Researcher: The starting design is a nanobody, and its target is the lactococcin-B immunity protein from Lactococcus.

Target sequence: MKKKVDTEKQITSWASDLASKNETKVQEKLILSSYIQDIENHVYFPKAMISLEKKLRDQNNICALSKEVNQFYFKVVEVNQRKSWMVGLIV

Starting nanobody: DVQLVESGGGLVQAGGSLRLSCAASGFTFSNYIMYWGRQAPGKGREWVSFITKKGDYKAYASSVKGRFTISRDNAKNTLYLQMNNLKPEDTALYYCAKQDEYDGYPSLDSWGQGTQVTVSS

Co-folded model of the target and the binder:
Amino acid sequence: MKKKVDTEKQITSWASDLASKNETKVQEKLILSSYIQDIENHVYFPKAMISLEKKLRDQNNICALSKEVNQFYFKVVEVNQRKSWMVGLIV
Amino acid sequence: DVQLVESGGGLVQAGGSLRLSCAASGFTFSNYIMYWGRQAPGKGREWVSFITKKGDYKAYASSVKGRFTISRDNAKNTLYLQMNNLKPEDTALYYCAKQDEYDGYPSLDSWGQGTQVTVSS
Repeated sequence: MKKKVDTEKQITSWASDLASKNETKVQEKLILSSYIQDIENHVYFPKAMISLEKKLRDQNNICALSKEVNQFYFKVVEVNQRKSWMVGLIV
Repeated sequence: DVQLVESGGGLVQAGGSLRLSCAASGFTFSNYIMYWGRQAPGKGREWVSFITKKGDYKAYASSVKGRFTISRDNAKNTLYLQMNNLKPEDTALYYCAKQDEYDGYPSLDSWGQGTQVTVSS
């Protein structure tokens, strides 16, 4: 079981790495830190992921995401769609 | 009123250490993600570190990772930055800030006036 990739740990590690990079814009760091705070508070992971996607999407509409944060955003969208929990949380 | 008061700066030789403190008042300190930033003369602001509300997660700018340690004591309403192996390029005004999470969107609400760190070669 644990030998499969742990999606929560993967996403959280990536978010933490991005928050550490100089190229990551200030507003992007704030969004990443908010997600990390959700994980610290044991927020239900699908809910934290849906919230993270929304914040990144809204920020991208205001100001284009930095290159690496945009790659991360694409992964977050893919995970949310592939896992179907956006549908499962509503449906 | 939200107040953030930094202290512990000073003049130190390269390779030395300093511990900065940020005393918080006017808000429930344990409810906020906290940040350290710095600004060298004639340069833009540089992000240094943040710490989550409970302190379980920390992040650092690559320029300070391995040398600086952020921590907090929620019982004392105080944020800390331990700075080791200081370099002349660490010379800056250091300030703390609290992150507000209003209506799902993060923002920086307020920051202190800062404490000067000067590292001589």

How does the nanobody sit on the target?

Modeller: It cannot be placed with any confidence, so there are no starting contacts to rely on. Structures and outcomes here are all computed: each verdict comes from rating a predicted interface, not from an assay. Residues are numbered sequentially along each chain, without an antibody numbering scheme. Each design is compared with its parent, the best design up to that point.

Researcher: What does K58T, in the binder's CDR2, do?

Modeller: Computed binding goes down. A long, positively charged side chain becomes a short, neutral one, but neither version has a dependable pose to explain the loss. The starting design remains the parent.

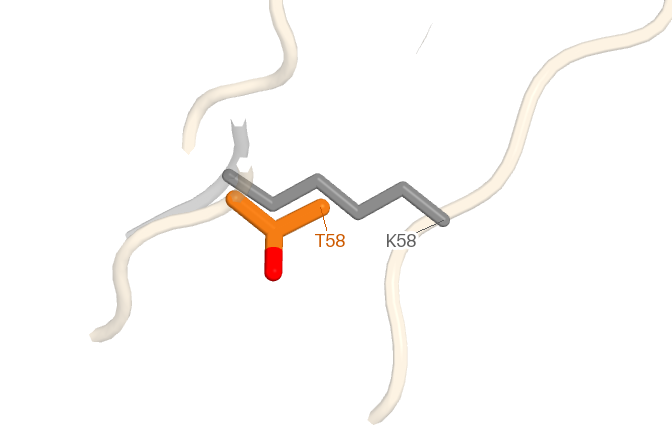
Close-up of K58T, with the old side chain gray and the new one orange; target residues, blue when shown, are too distant to appear. Each close-up shows one of several predicted models, with close polar atoms joined by dashes; the text counts only contacts that most of the models share.

Researcher: And F50S, also in CDR2?

Modeller: This swap is predicted to weaken binding, so F50 stays. Serine replaces a broad aromatic surface with a small polar group. With the placement uncertain before and after, no particular contact can be blamed.

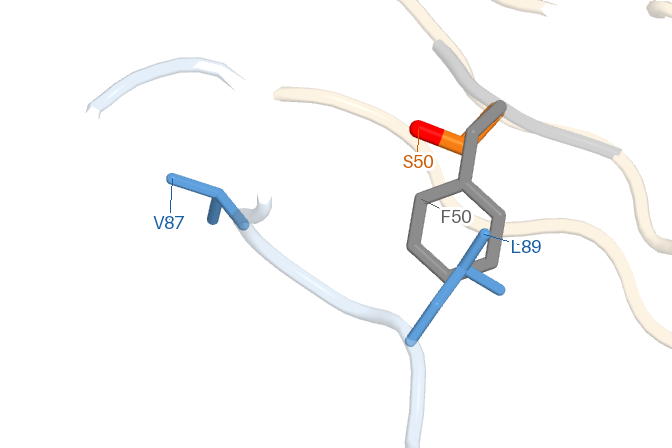
F50S, with the old binder laid onto the new pose and target V87 and L89 drawn.

Researcher: How does T52V fare in the same loop?

Modeller: Predicted binding is reduced, and threonine is retained. Valine has much the same shape but lacks the hydroxyl. That group may therefore matter, though neither complex is reliable enough to show how.

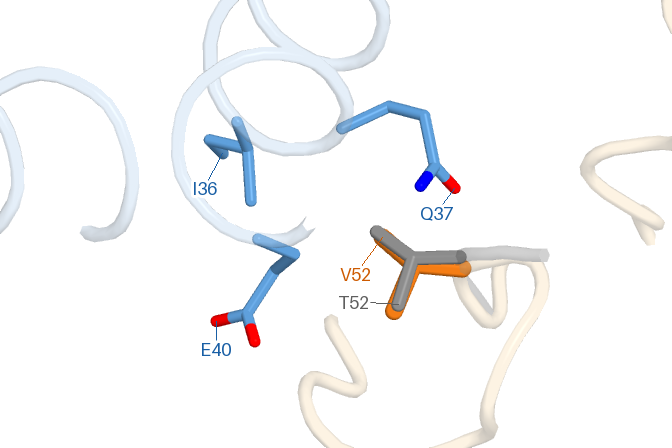
T52V, shown with target I36, Q37 and E40.

Researcher: What about K58S?

Modeller: The design is expected to be a weaker binder and is set aside. Both small hydroxyl-bearing replacements do worse than lysine, which suggests that its length or charge is useful. There is still no trustworthy pose to check that against.

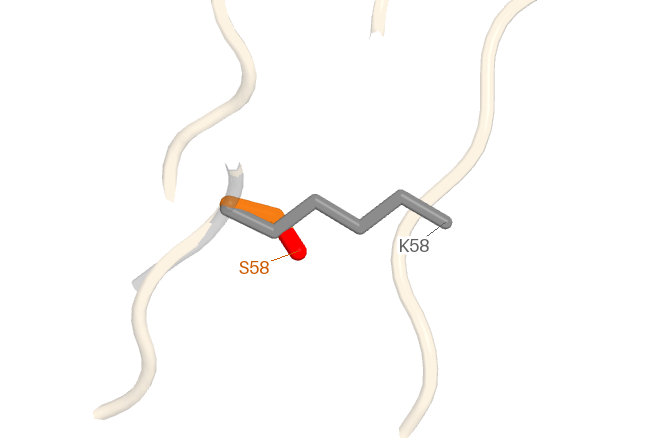
K58S, with the old binder overlaid on the new pose and no target residue near enough to draw.

Researcher: What happens with Y102P in CDR3?

Modeller: It is predicted to be damaging, so the parent stands. Proline removes the aromatic ring and restricts the loop's backbone. Either could be costly, and the uncertain poses cannot distinguish them.

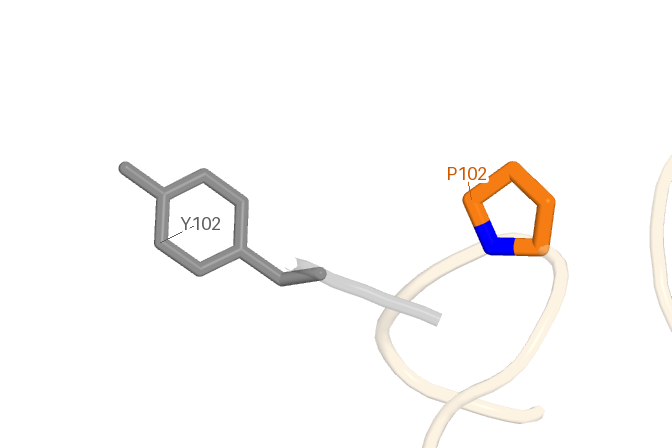
Y102P, with the old binder superimposed on the new pose and no target residue within drawing range.

Researcher: Back in CDR2, what does D56L do?

Modeller: Computed binding goes up by a large margin, and this design becomes the parent. Where the aspartate version has no settled placement, binder L56 lies against target E40, a helix residue, and hydrogen-bonds to it through the backbone.

A plausible reading is that aspartate's negative charge keeps the loop away from the negative glutamate. Leucine would remove that repulsion while offering a nonpolar surface to the glutamate's carbon stem. This swap alone cannot separate the benefit of losing the charge from that of gaining leucine.

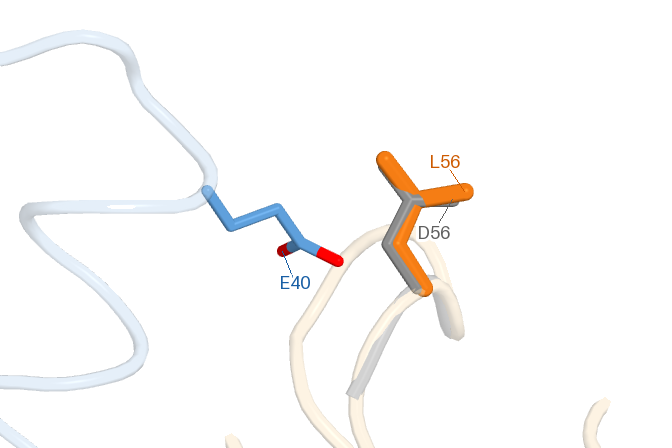
D56L, shown with target E40.

Researcher: With L56 in place, how does Y105K in CDR3 compare?

Modeller: Predicted binding is improved, and the swap is carried forward. Binder Y105 hydrogen-bonds to target K54 and D58 and rests against target K55 and D58. The new lysine only grazes target Q27, Q59 and I62.

The gains appear elsewhere. Binder F50 now packs against target A19, binder Q99 hydrogen-bonds to the backbone of target L30, and binder E101 forms a salt bridge with target K55. Giving up tyrosine's own contacts may let the wider interface settle into a better fit.

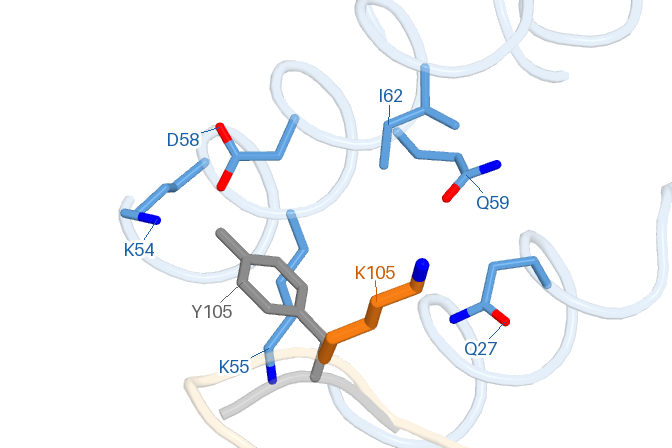
Y105K among target Q27, K54, K55, D58, Q59 and I62.

Researcher: The parent now carries D56L+Y105K. What about S107T in CDR3?

Modeller: Predicted binding is unchanged. Serine and threonine both just brush target L30, so the added methyl group seems to find little to pack against. S107 stays.

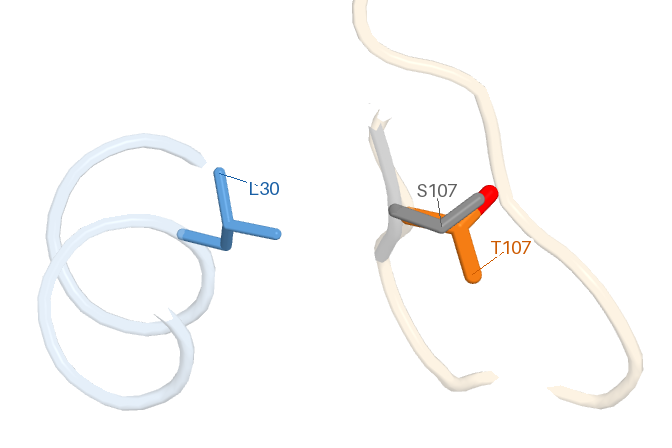
S107T, shown with target L30.

Researcher: How does F50I do in CDR2?

Modeller: It is predicted to be tolerated, with no gain that would displace the parent. Phenylalanine lies against target A19 and S33, whereas the smaller isoleucine only skims S33.

Other contacts shift too. Binder Y57 leaves target E40 to pack against target S16 and hydrogen-bond to its backbone, and binder A59 settles against target S20. Binder K53 loses its backbone hydrogen bond to E40, and binder Q99 its hydrogen bond to S33. The gains and losses appear to cancel.

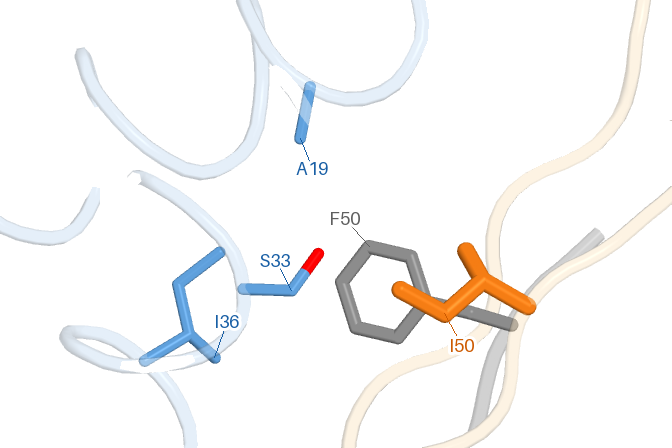
F50I, with target A19, S33 and I36 drawn.

Researcher: And K54R in the binder's CDR2?

Modeller: Computed binding holds about level, and lysine is kept. Both residues rest against target E40 and hydrogen-bond to it through their backbone. Arginine adds a hydrogen bond to E40's own backbone, but an extra bond need not bring a net benefit, since polar groups give up water to form it.

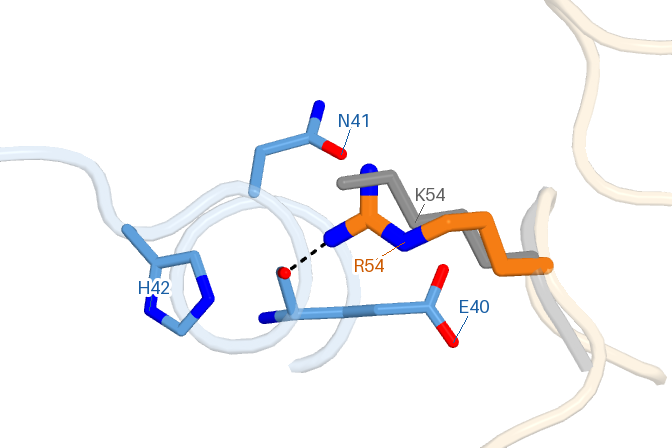
Binder swap K54R, with target E40, N41 and H42.

Researcher: What about the same exchange next door, K53R?

Modeller: This design is expected to bind about as well as the parent, which stays in place. Either residue packs against target Q37 and makes backbone hydrogen bonds to target Q37 and E40. Binder W47 gains contact with target A19, to no evident effect. Both long, positive side chains seem to serve here.

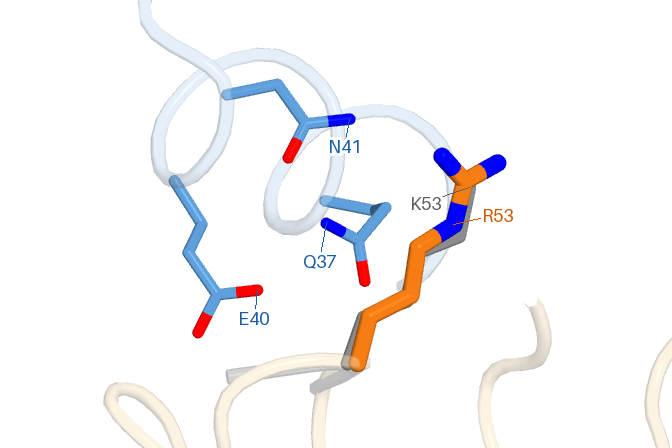
K53R alongside target Q37, E40 and N41.

Researcher: What does G55H do in that loop?

Modeller: It is predicted to weaken binding and is dropped. Glycine's backbone hydrogen-bonds to target E40, while histidine makes only glancing contact with it. Binder K53 also loses its backbone bond to E40. Glycine allows backbone angles that are strained for other residues, so it probably helps the loop curve around this glutamate.

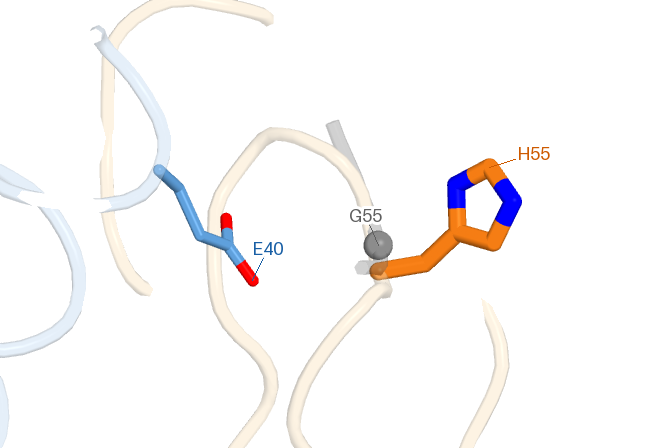
G55H, shown with target E40.

Researcher: CDR3 has a glycine too. How does G104E fare?

Modeller: Predicted binding is essentially unchanged, so G104 remains. Glycine lightly touches target K55, and glutamate only brushes target K54 and K55, forming no salt bridge despite the opposite charges. Binder T52 also loses its packing against target E40, without an apparent net cost.

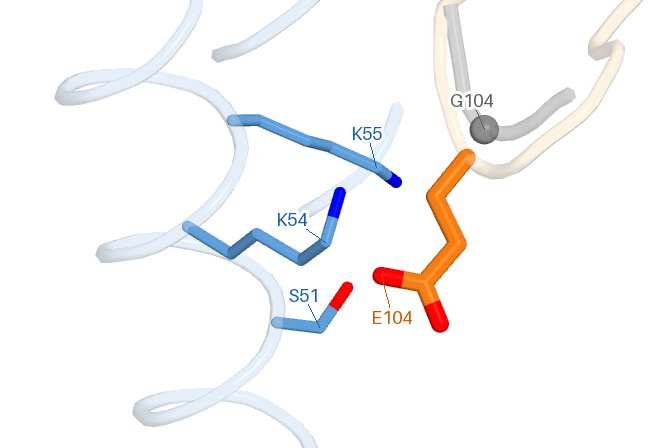
G104E, with target S51, K54 and K55 drawn.

Researcher: What about T52S in CDR2?

Modeller: Computed binding goes down, and the parent keeps threonine. Binder T52 packs against target I36, Q37 and E40 and hydrogen-bonds to E40. Serine preserves only the hydrogen bond.

Elsewhere, binder F50 trades target A19 for I36, binder W47 picks up A19, and binder S62 forms a backbone-to-backbone hydrogen bond with target S20, but these do not make up the difference. Together with T52V on the starting design, this suggests that threonine supplies both a useful hydroxyl and a useful methyl group.

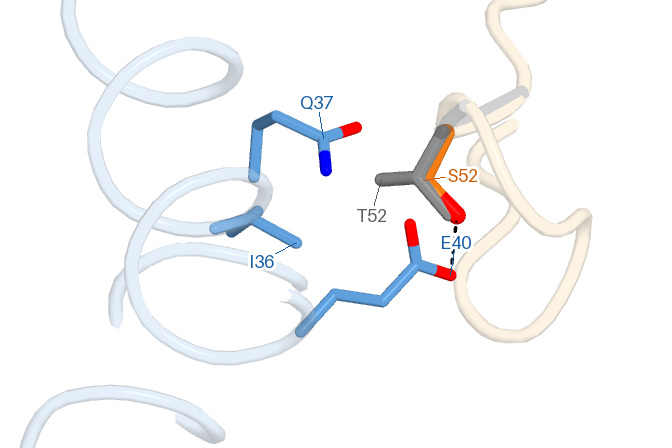
T52S beside target I36, Q37 and E40.

Researcher: How does G104D compare in CDR3?

Modeller: The swap is predicted to be tolerated, but it is not adopted. Like glutamate, aspartate merely extends glycine's faint contact with target K55 to target K54. Binder E101 gains a hydrogen bond to target S34 without shifting the outcome. Neither acid seems placed to pair closely with those lysines.

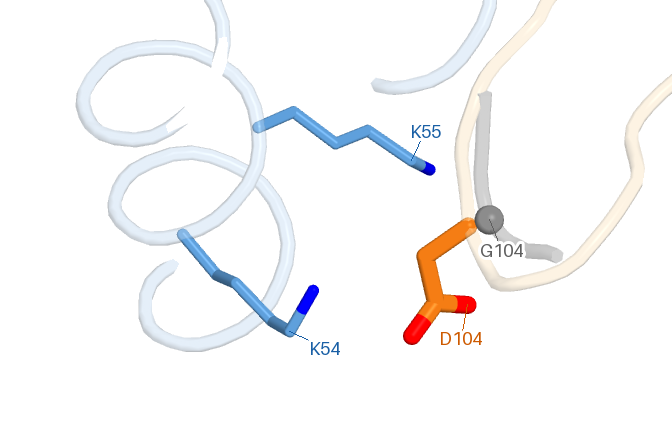
G104D, shown with target K54 and K55.

Researcher: And A59S in CDR2?

Modeller: Computed binding stays about the same, as does the choice of parent. Alanine sits at the fringe of target A19 and S20. Serine also grazes target S16, but its hydroxyl gains no hydrogen bond to the target, which may be why it adds nothing.

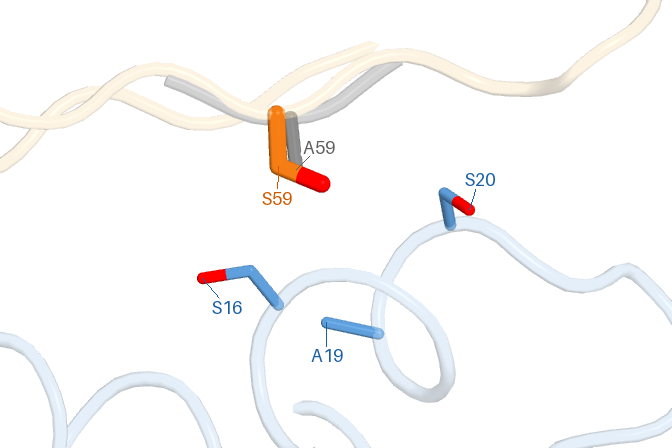
A59S, with target S16, A19 and S20 drawn.

Researcher: What does F29L do in CDR1?

Modeller: It is predicted to strengthen binding and is kept. Neither phenylalanine nor leucine makes a consistent contact with the target, although binder W47, in the framework, gains packing against target A19. That contact also appears with K53R and T52S, which bring no improvement, so it does not explain the result by itself. The smaller side chain may alter how the binder's loops are supported, but that is conjecture.

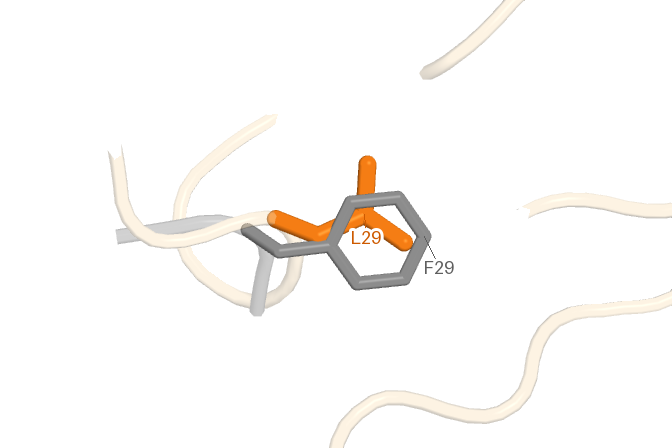
F29L, with no target residue close enough to be shown.

Researcher: Which design is best overall, and how does it sit?

Modeller: F29L+D56L+Y105K is expected to be a far stronger binder than the starting design, though its interface is predicted with only moderate confidence.

Its sequence is: DVQLVESGGGLVQAGGSLRLSCAASGFTLSNYIMYWGRQAPGKGREWVSFITKKGLYKAYASSVKGRFTISRDNAKNTLYLQMNNLKPEDTALYYCAKQDEYDGKPSLDSWGQGTQVTVSS

The binder's CDR2 gathers around target E40, with hydrogen bonds from T52 and from the backbone of K53 through L56. Binder Y57 lies against target I36 and E40, and binder I33 against target S33 and Q37.

Farther along the helix, target L30 is covered by binder Y35, Q99, P106 and L108. Binder W47 and F50 meet target A19, the backbone of binder Y60 bonds to target S20, and binder E101 pairs with target K55.

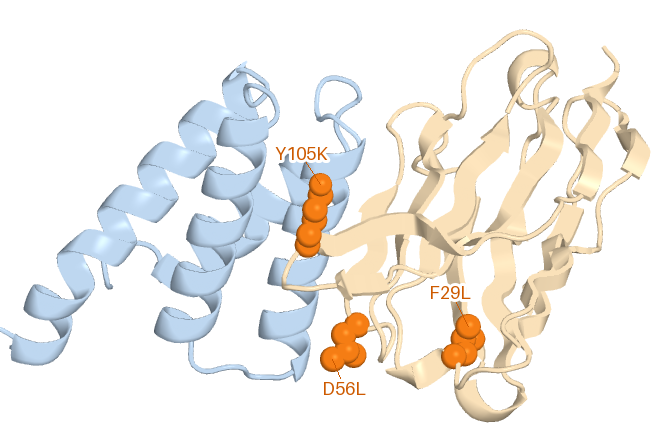
The whole final complex, with the target pale blue, the binder pale orange and the side chains changed by F29L+D56L+Y105K as orange spheres.

Researcher: What does this target want from a binder?

Modeller: The predictions favor a CDR2 that presents its backbone to target E40. In the binder, that means threonine at 52 for both packing and hydrogen bonding, glycine at 55, and uncharged leucine at 56. Lysine and arginine serve about equally at 53 and 54.

They also favor a design with aromatic and nonpolar side chains around target L30 and A19, as at binder positions 35, 47, 50, 106 and 108, with isoleucine tolerated at 50. Binder Q99 supplies hydrogen bonds to target S33 and S34, and binder E101 a negative charge for target K55. Apart from position 50, these roles rest on modelled contacts rather than swaps. Leucine at binder position 29 and lysine at 105 are preferred as well, apparently for indirect reasons.

The predictions argue against aspartate at binder position 56, a bulky histidine at 55, and removing either the methyl or the hydroxyl at 52. With less structural support, they also disfavor serine at 50, serine or threonine at 58, and proline at 102. The swaps at the interface's edge, at binder positions 59, 104 and 107, offer no predicted gain.